User: The target is an Enterococcus protein containing an Activator of Hsp90 ATPase homologue 1/2-like C-terminal domain, and the binder is an antibody Fv.

Target: MKLYHQENKIFFQQELVIHTSVSKVWQLLTTTEGLAKWFPELDAEHLTEKNVLTFKADGFKAEMDVLAYDKPTYFKLMWDSGEISFRLKENIPNETNLDFLEILPDSFPNLYQDIAGWHYELRRLKGAAEGKEVIFTADCIKQKAEEMRRMMEEQRKLDK

Starting Fv: VH: QVQLVQSGAEVKKPGASVKVSCKVSGYTFTDYTVHWVRQAPGKGLEWMGGFNPGNGKSIYAQKFQGRVTMTEDTSTDTAYMELSSLRSEDTAVYYCATLWYDGGSPGYLGPWGRGTLVTVSS VL: QSALTQPPSASGSPGQSVTISCTGTSSRLYKWASYSWYQQHPGKAPKLMIYEDSKRPSGVPDRFSGSKSGNTASLTVSGLQAEDEADYYCSSSGWFFLPVVFGTGTKVTVL

Here is the predicted structure of the unmutated complex.
Amino acid sequence: MKLYHQENKIFFQQELVIHTSVSKVWQLLTTTEGLAKWFPELDAEHLTEKNVLTFKADGFKAEMDVLAYDKPTYFKLMWDSGEISFRLKENIPNETNLDFLEILPDSFPNLYQDIAGWHYELRRLKGAAEGKEVIFTADCIKQKAEEMRRMMEEQRKLDK
Amino acid sequence: QVQLVQSGAEVKKPGASVKVSCKVSGYTFTDYTVHWVRQAPGKGLEWMGGFNPGNGKSIYAQKFQGRVTMTEDTSTDTAYMELSSLRSEDTAVYYCATLWYDGGSPGYLGPWGRGTLVTVSS
Amino acid sequence: QSALTQPPSASGSPGQSVTISCTGTSSRLYKWASYSWYQQHPGKAPKLMIYEDSKRPSGVPDRFSGSKSGNTASLTVSGLQAEDEADYYCSSSGWFFLPVVFGTGTKVTVL
Repeated sequence: MKLYHQENKIFFQQELVIHTSVSKVWQLLTTTEGLAKWFPELDAEHLTEKNVLTFKADGFKAEMDVLAYDKPTYFKLMWDSGEISFRLKENIPNETNLDFLEILPDSFPNLYQDIAGWHYELRRLKGAAEGKEVIFTADCIKQKAEEMRRMMEEQRKLDK
Repeated sequence: QVQLVQSGAEVKKPGASVKVSCKVSGYTFTDYTVHWVRQAPGKGLEWMGGFNPGNGKSIYAQKFQGRVTMTEDTSTDTAYMELSSLRSEDTAVYYCATLWYDGGSPGYLGPWGRGTLVTVSS
Repeated sequence: QSALTQPPSASGSPGQSVTISCTGTSSRLYKWASYSWYQQHPGKAPKLMIYEDSKRPSGVPDRFSGSKSGNTASLTVSGLQAEDEADYYCSSSGWFFLPVVFGTGTKVTVL
């Protein structure tokens, strides 16, 4: 895991090894049925037609523009005012490396909650791909967000 | 001191549009989003949307999609909310508020403008 | 329809306590959300009383306390005073870029 600040943006990078095929991981990222197993608020129904992924929650809907789509290895999209990307590589059968990158502007609302959320959602993706149940409490996410906030506050003090 | 100063009350006819302004002072305007919340007489608070300075886009509640436009003018540190095709049920006080974000804490709304009464009547 | 449900009213005598609930839908978004509470007197803008489930901003008396369990946030006003008579709104924000959601509101009456 890497977390750093550069040019008014925060960068979160996470690498995971997922014990399944790249095709299975790609399906989990790019289909509504796949997303429902780990990120149920996301909807891929308009991915091909409109080149968007849709976030839906209780009377709220946001479309995120797809910035790159290179099946089955690279998927990049807008994430509100930031962006996220997934790079996949299957080095041996049924072992896929995922390299995730999230880039958020300093003005991103709920910034550390979003990054901490992605930290745990990537583990849920891995669990879904491997047929394992992954459970996290709200306290785990809150503690991770606070940890990340403190790390970045310390870095900003040094930059002054 | 942070202040949000809203434009004055307006009376409109059904089918018209209204544009409410919210001038911000006391912080760097582009560091935070400005959100719009309305309250019909005797009713609760209803989030309408906000402007996101990181991508220059607005985020709207689904109920208002297609009728609302939220913009800003960084040369005057002023946010705008425009609501079109007005109906009598759009009669409300319209508030602007800053989504305050303090170093990794979840955001909350404040400070608030004093509100702008928009009355829609024939 | 708001996704956050509050009782429409609550009441207590001076010196007593009142607890107001705010319940989100069963969606995981509300279990993991951060909750705020706003007090609103007639004709005035809302005032922040609680943020991050249980924190008080400067100037808010410690008789206002907040808590959260699962998808339900609670505001307790202890030692009720006449000026506590107001409308109270919960609000959720924040896992991912979620928009602000307001509860249905509770009118508190001091008897």

Where is the site?

Advisor: It spans helices, strands and loops, mixing aromatic and charged residues. Numbering is sequential along each chain, not by an antibody scheme. All structures and binding effects here are computed, and only experiments could confirm them.

User: In VL, Tyr30 hydrogen-bonds to target Asp58, and Phe96 sits among target Phe39, Trp79, Asp114, Gly117, Trp118 and Glu121. What does VL Y30E+F96H do?

Advisor: Predicted affinity falls, so the starting design remains the current lead. Glu30 finds no stable partner, and His96 shifts to target Asp80 and Phe108. Vacating an aromatic pocket and placing an acid near Asp58 could both be costly.

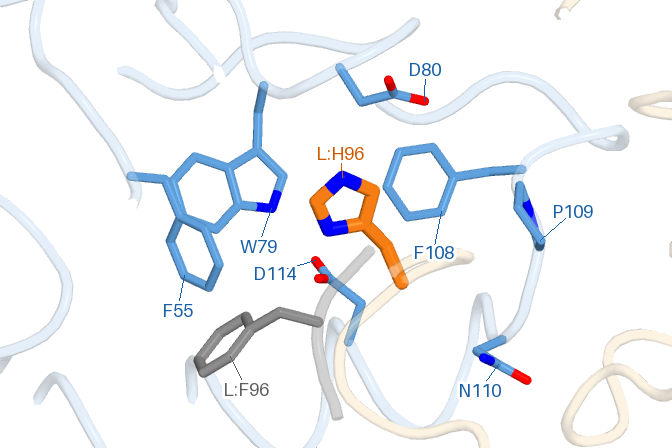
VL F96H near target Trp79, Asp80 and Phe108, with the old side chain gray, the new one orange and target residues blue. In every panel, a dashed line is a polar contact in that particular model; the text follows the consensus of the predictions, so the two can differ.

User: What about VH G103E with VL W95V+P99Y? Gly103 grazes target Tyr112 and Arg149, Trp95 rests on Gly117, Glu121 and Ile141, and Pro99 on Phe60.

Advisor: There is a large predicted gain, and this becomes the current lead. VH Glu103 pairs its backbone with target Leu111 and Tyr112, VL Val95 makes a backbone hydrogen bond to Gln113, and VL Tyr99 reaches Phe55 as well as Phe60. Closer backbone fit and added aromatic packing may help, though no single mutation can be credited.

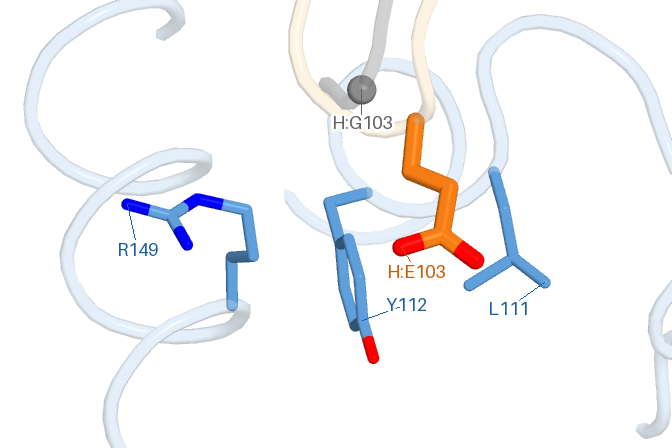
VH G103E beside target Leu111, Tyr112 and Arg149, with the old binder overlaid on the new pose.

User: Starting from those Gln113, Phe55 and Phe60 contacts, how does VL V95N+Y99V fare?

Advisor: It is predicted to destabilize the complex greatly, and is dropped. Asn95 only brushes target Gln113 and Asp114, while Val99 keeps just Phe60. Losing the backbone bond at 95 may matter, but the mutations' effects cannot be separated.

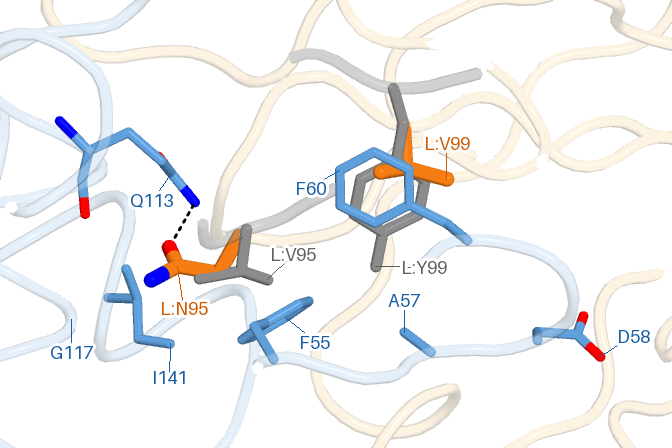
VL V95N+Y99V with target Phe55, Phe60 and Gln113.

User: VH Gly104 hardly contacts target Tyr112, Gln113 and Ala145, and VL Tyr30 bonds to Asp58. What happens with VH G104V and VL Y30F?

Advisor: Predicted binding is improved, and both join the current lead. Val104 nestles against target Tyr112, Ala145, Glu146 and Arg149, plausibly filling space that glycine leaves empty. Phe30 still lies against Asp58, which now hydrogen-bonds to VL Tyr99.

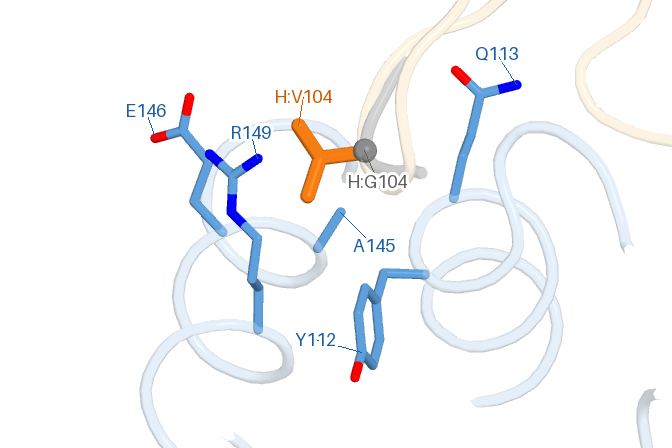
VH G104V among target Tyr112, Ala145, Glu146 and Arg149.

User: Consider VH V104T+P106L with VL E52K+F96Y. Val104 and Phe96 occupy the sites described, Pro106 touches target Gln113, and Glu52 skims Lys142.

Advisor: Predicted binding is essentially unchanged, so the current lead stays. VH Thr104 keeps most of valine's contacts, VH Leu106 adds a backbone bond to Gln113, and VL Lys52 remains peripheral. VL Tyr96 hydrogen-bonds to target Glu121 and the Gly117 backbone. Similar shapes at 104 and 96 probably preserve the fit.

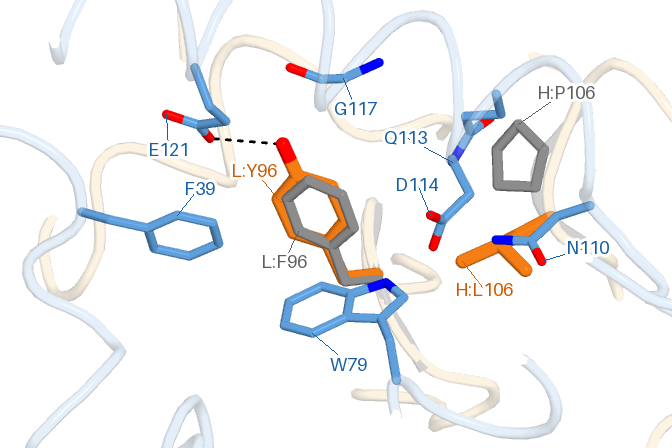
VL F96Y and VH P106L near target Trp79, Gln113, Gly117 and Glu121.

User: And VL E52R+F96I+F97M? Glu52 and Phe96 start as before, while Phe97 contacts target Phe55, Phe60, Ala62, Met64, Trp79 and Asp80.

Advisor: This variant is expected to reduce affinity and is set aside. Arg52 has no lasting contact, Ile96 loses target Phe39, Gly117, Trp118 and Glu121, and Met97 loses Phe55 and Trp79. Aliphatic side chains seem to fill these aromatic surroundings less well than rings.

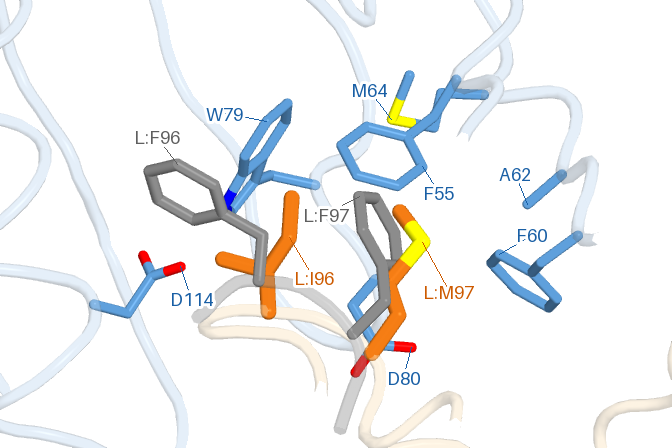
VL F96I+F97M with target Phe55, Phe60, Trp79 and Asp114.

User: What of VH I59T with VL F96Y+L98I? Ile59 leans on target Phe60, Phe96 is in its pocket, and Leu98 touches Pro109 and Asn110.

Advisor: Predicted affinity holds about level, and nothing is carried forward. Thr59 mostly leaves Phe60, Ile98 keeps Pro109, and Tyr96 again bonds to Gly117 and Glu121. The pocket apparently accepts either ring, with no evident benefit from the hydroxyl.

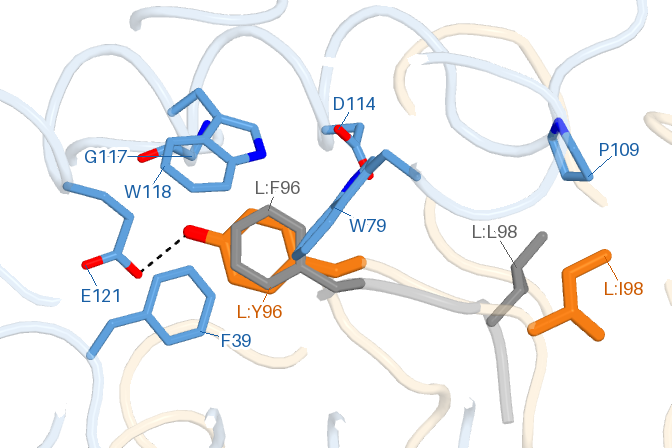
VL F96Y+L98I near target Trp79, Pro109, Gly117 and Glu121.

User: VH Glu103 pairs with target Leu111 and Tyr112. VL Tyr99 covers Phe55, Ala57, Asp58 and Phe60. How do VH E103G and VL Y99N compare?

Advisor: No clear change is predicted, leaving the current lead in place. Gly103 makes backbone bonds to target Asn110, Tyr112 and Gln113, so this pairing seems not to need glutamate. Asn99 retains only Phe60. New VH contacts with target Ser81 and Ser107 might compensate, but the contacts do not fully explain the tie.

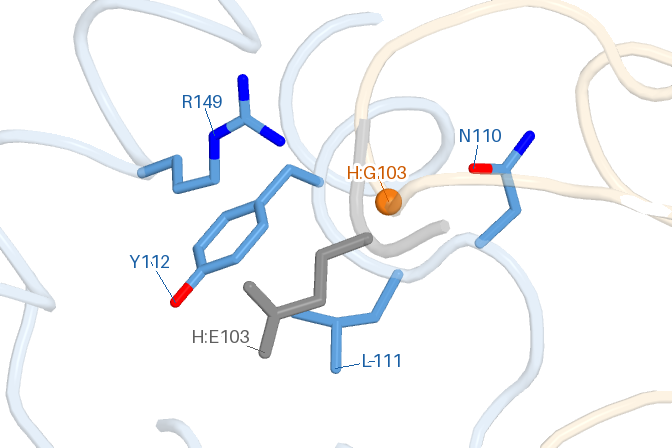
VH E103G beside target Asn110, Leu111 and Tyr112.

User: Take VH P106L with VL R28K+F96T+F97L. Pro106 touches target Gln113, Arg28 forms salt bridges with Glu41 and Glu121, and both phenylalanines sit as before.

Advisor: Predicted affinity falls sharply, and the variant is discarded. Leu106 still touches Gln113, but Lys28 loses both bridges despite its charge. Thr96 keeps only target Trp79 and Asp114, now by a hydrogen bond to the latter, and Leu97 loses Phe55, Ala62 and Trp79. Weaker charge pairing and hydrophobic packing likely add up.

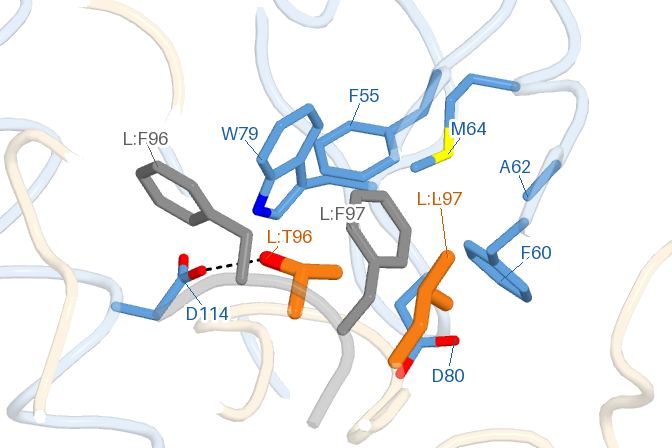
VL F96T+F97L with target Phe60, Met64, Trp79 and Asp114.

User: What does VL R28Q+F97I do to those salt bridges and the Phe97 pocket?

Advisor: The result is a predicted loss, so neither is kept. Gln28 touches only target Pro40, and Ile97 only Phe55 and Phe60. Arginine's reach and charge probably suit the two glutamates, while isoleucine seems too short for the pocket.

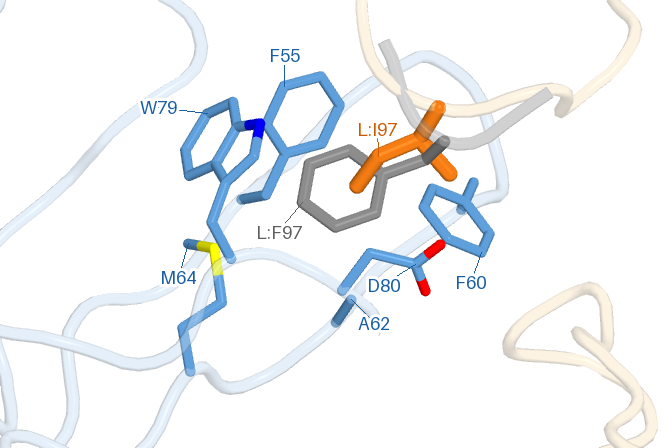
VL F97I among target Phe55, Phe60, Met64 and Trp79.

User: VH Gly54 lies loosely near target Ser81 and Pro109, and VH Asn55 touches Ser81. What about VH G54M+N55Y with VL F96M+F97L, replacing both pocket rings?

Advisor: Predicted binding is strongly reduced, and the current lead stands. Met54 gains packing on target Asp80, Phe108 and Pro109, and Tyr55 hydrogen-bonds to Asp80. However, Met96 loses Phe55 and Glu121, Leu97 loses Ala62 and Trp79, and VL Val95 loses its Gln113 bond. The added VH contacts apparently cannot offset this, and may themselves disturb the fit.

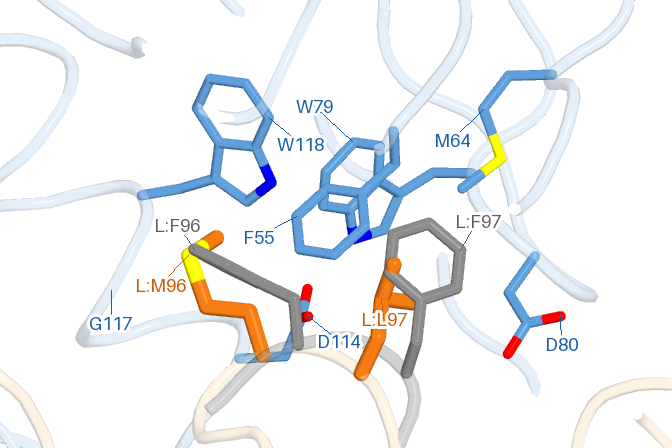
VL F96M+F97L with target Phe55, Met64, Trp79 and Trp118.

User: How about VH N55S+S105M with VL F97V? Asn55 touches target Ser81, Ser105 grazes Asn110 and Gln113, and Phe97 fills its pocket.

Advisor: These are predicted to destabilize the complex and are not retained. Ser55 largely withdraws from Ser81, Met105 reaches target Lys142, and Val97 holds only Phe60. An underfilled pocket is a likely contributor.

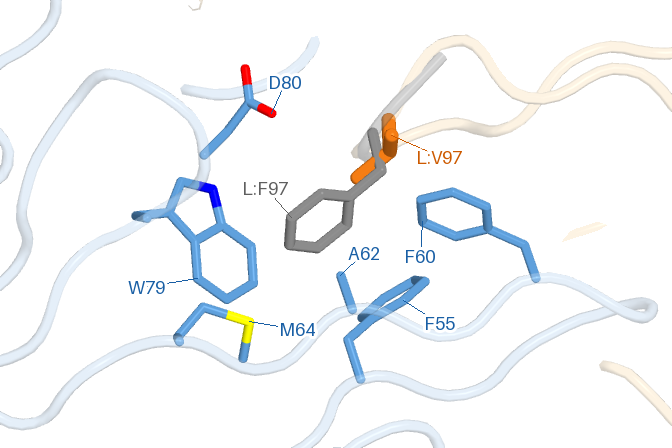
VL F97V near target Phe55, Phe60 and Trp79.

User: Next is VH N52Y with VL K31L+S93V+L98G. Asn52 hydrogen-bonds to target Asp80, Lys31 pairs backbones with Ala138, Ser93 has no stable contact, and Leu98 touches Pro109 and Asn110.

Advisor: The set is expected to enhance affinity and becomes the current lead. Tyr52 rests on target Pro109, Leu31 only skims Phe136 and Ala138, and neither Val93 nor Gly98 makes steady contact. VH Tyr101, Asp102 and Ser105 now engage target Asn110. Removing the leucine side chain may let that VH loop settle closer, though no mutation is tested alone.

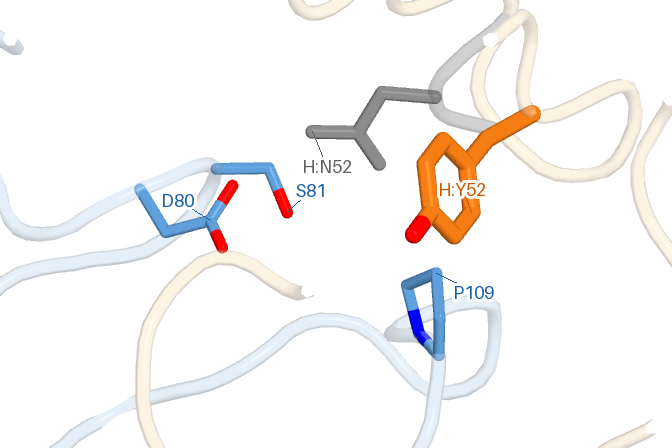
VH N52Y beside target Asp80, Ser81 and Pro109.

User: VL Trp32 now spans target Tyr120, Glu121, Arg124, Phe136, Cys140 and Ile141, and Phe97 keeps its pocket. What does VL W32T+F97L do?

Advisor: Predicted affinity falls, so both are rejected. Thr32 retains only Phe136 and Ile141, and Leu97 again misses Ala62 and Trp79. Both probably bury less surface than the rings they replace.

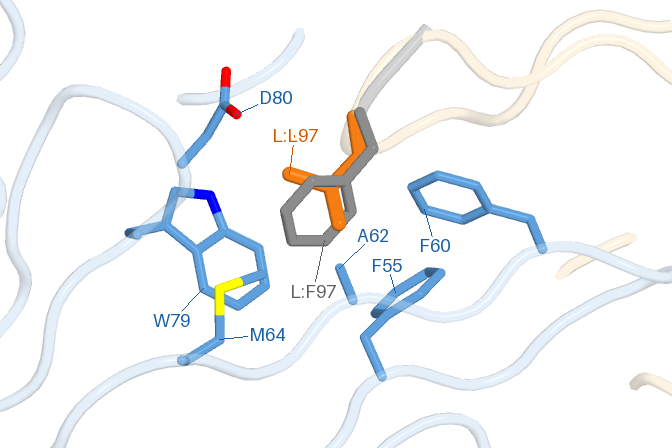
VL F97L among target Phe55, Phe60, Ala62 and Trp79.

User: Which design is best overall, and what does this target want?

Advisor: The best carries VH N52Y+G103E+G104V and VL Y30F+K31L+S93V+W95V+L98G+P99Y, with a large predicted gain over the start and a confidently modelled interface.

Final Fv: VH: QVQLVQSGAEVKKPGASVKVSCKVSGYTFTDYTVHWVRQAPGKGLEWMGGFYPGNGKSIYAQKFQGRVTMTEDTSTDTAYMELSSLRSEDTAVYYCATLWYDEVSPGYLGPWGRGTLVTVSS VL: QSALTQPPSASGSPGQSVTISCTGTSSRLFLWASYSWYQQHPGKAPKLMIYEDSKRPSGVPDRFSGSKSGNTASLTVSGLQAEDEADYYCSSVGVFFGYVVFGTGTKVTVL

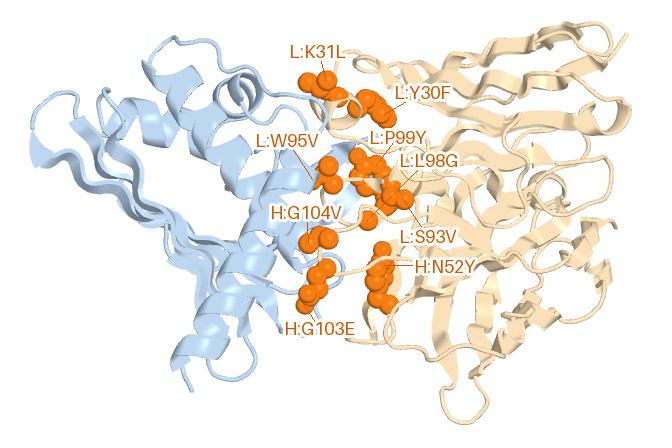
The final complex, with the target pale blue, the binder pale orange and side chains that differ from the start as orange spheres.

The predictions favor aromatic rings in VL: phenylalanine or tyrosine at 96 between target Phe39, Trp79 and Trp118, phenylalanine at 97 against Phe55, Phe60 and Trp79, and tryptophan at 32 over Tyr120 and Phe136. They also favor VL Arg28 bridging target Glu41 and Glu121, and VL Val95 with its backbone bond to Gln113.

In VH, they favor valine or threonine at 104 against target Tyr112 and Ala145, with the surrounding loop's backbone bonded along Asn110 to Gln113. Side-chain identity appears less critical at VH 103 and VL 99.

They argue against aliphatic or small polar residues at VL 96 and 97, replacing VL Arg28, shrinking VL Trp32, and possibly an acid beside target Asp58. Because every variant combines mutations, these preferences remain inferences.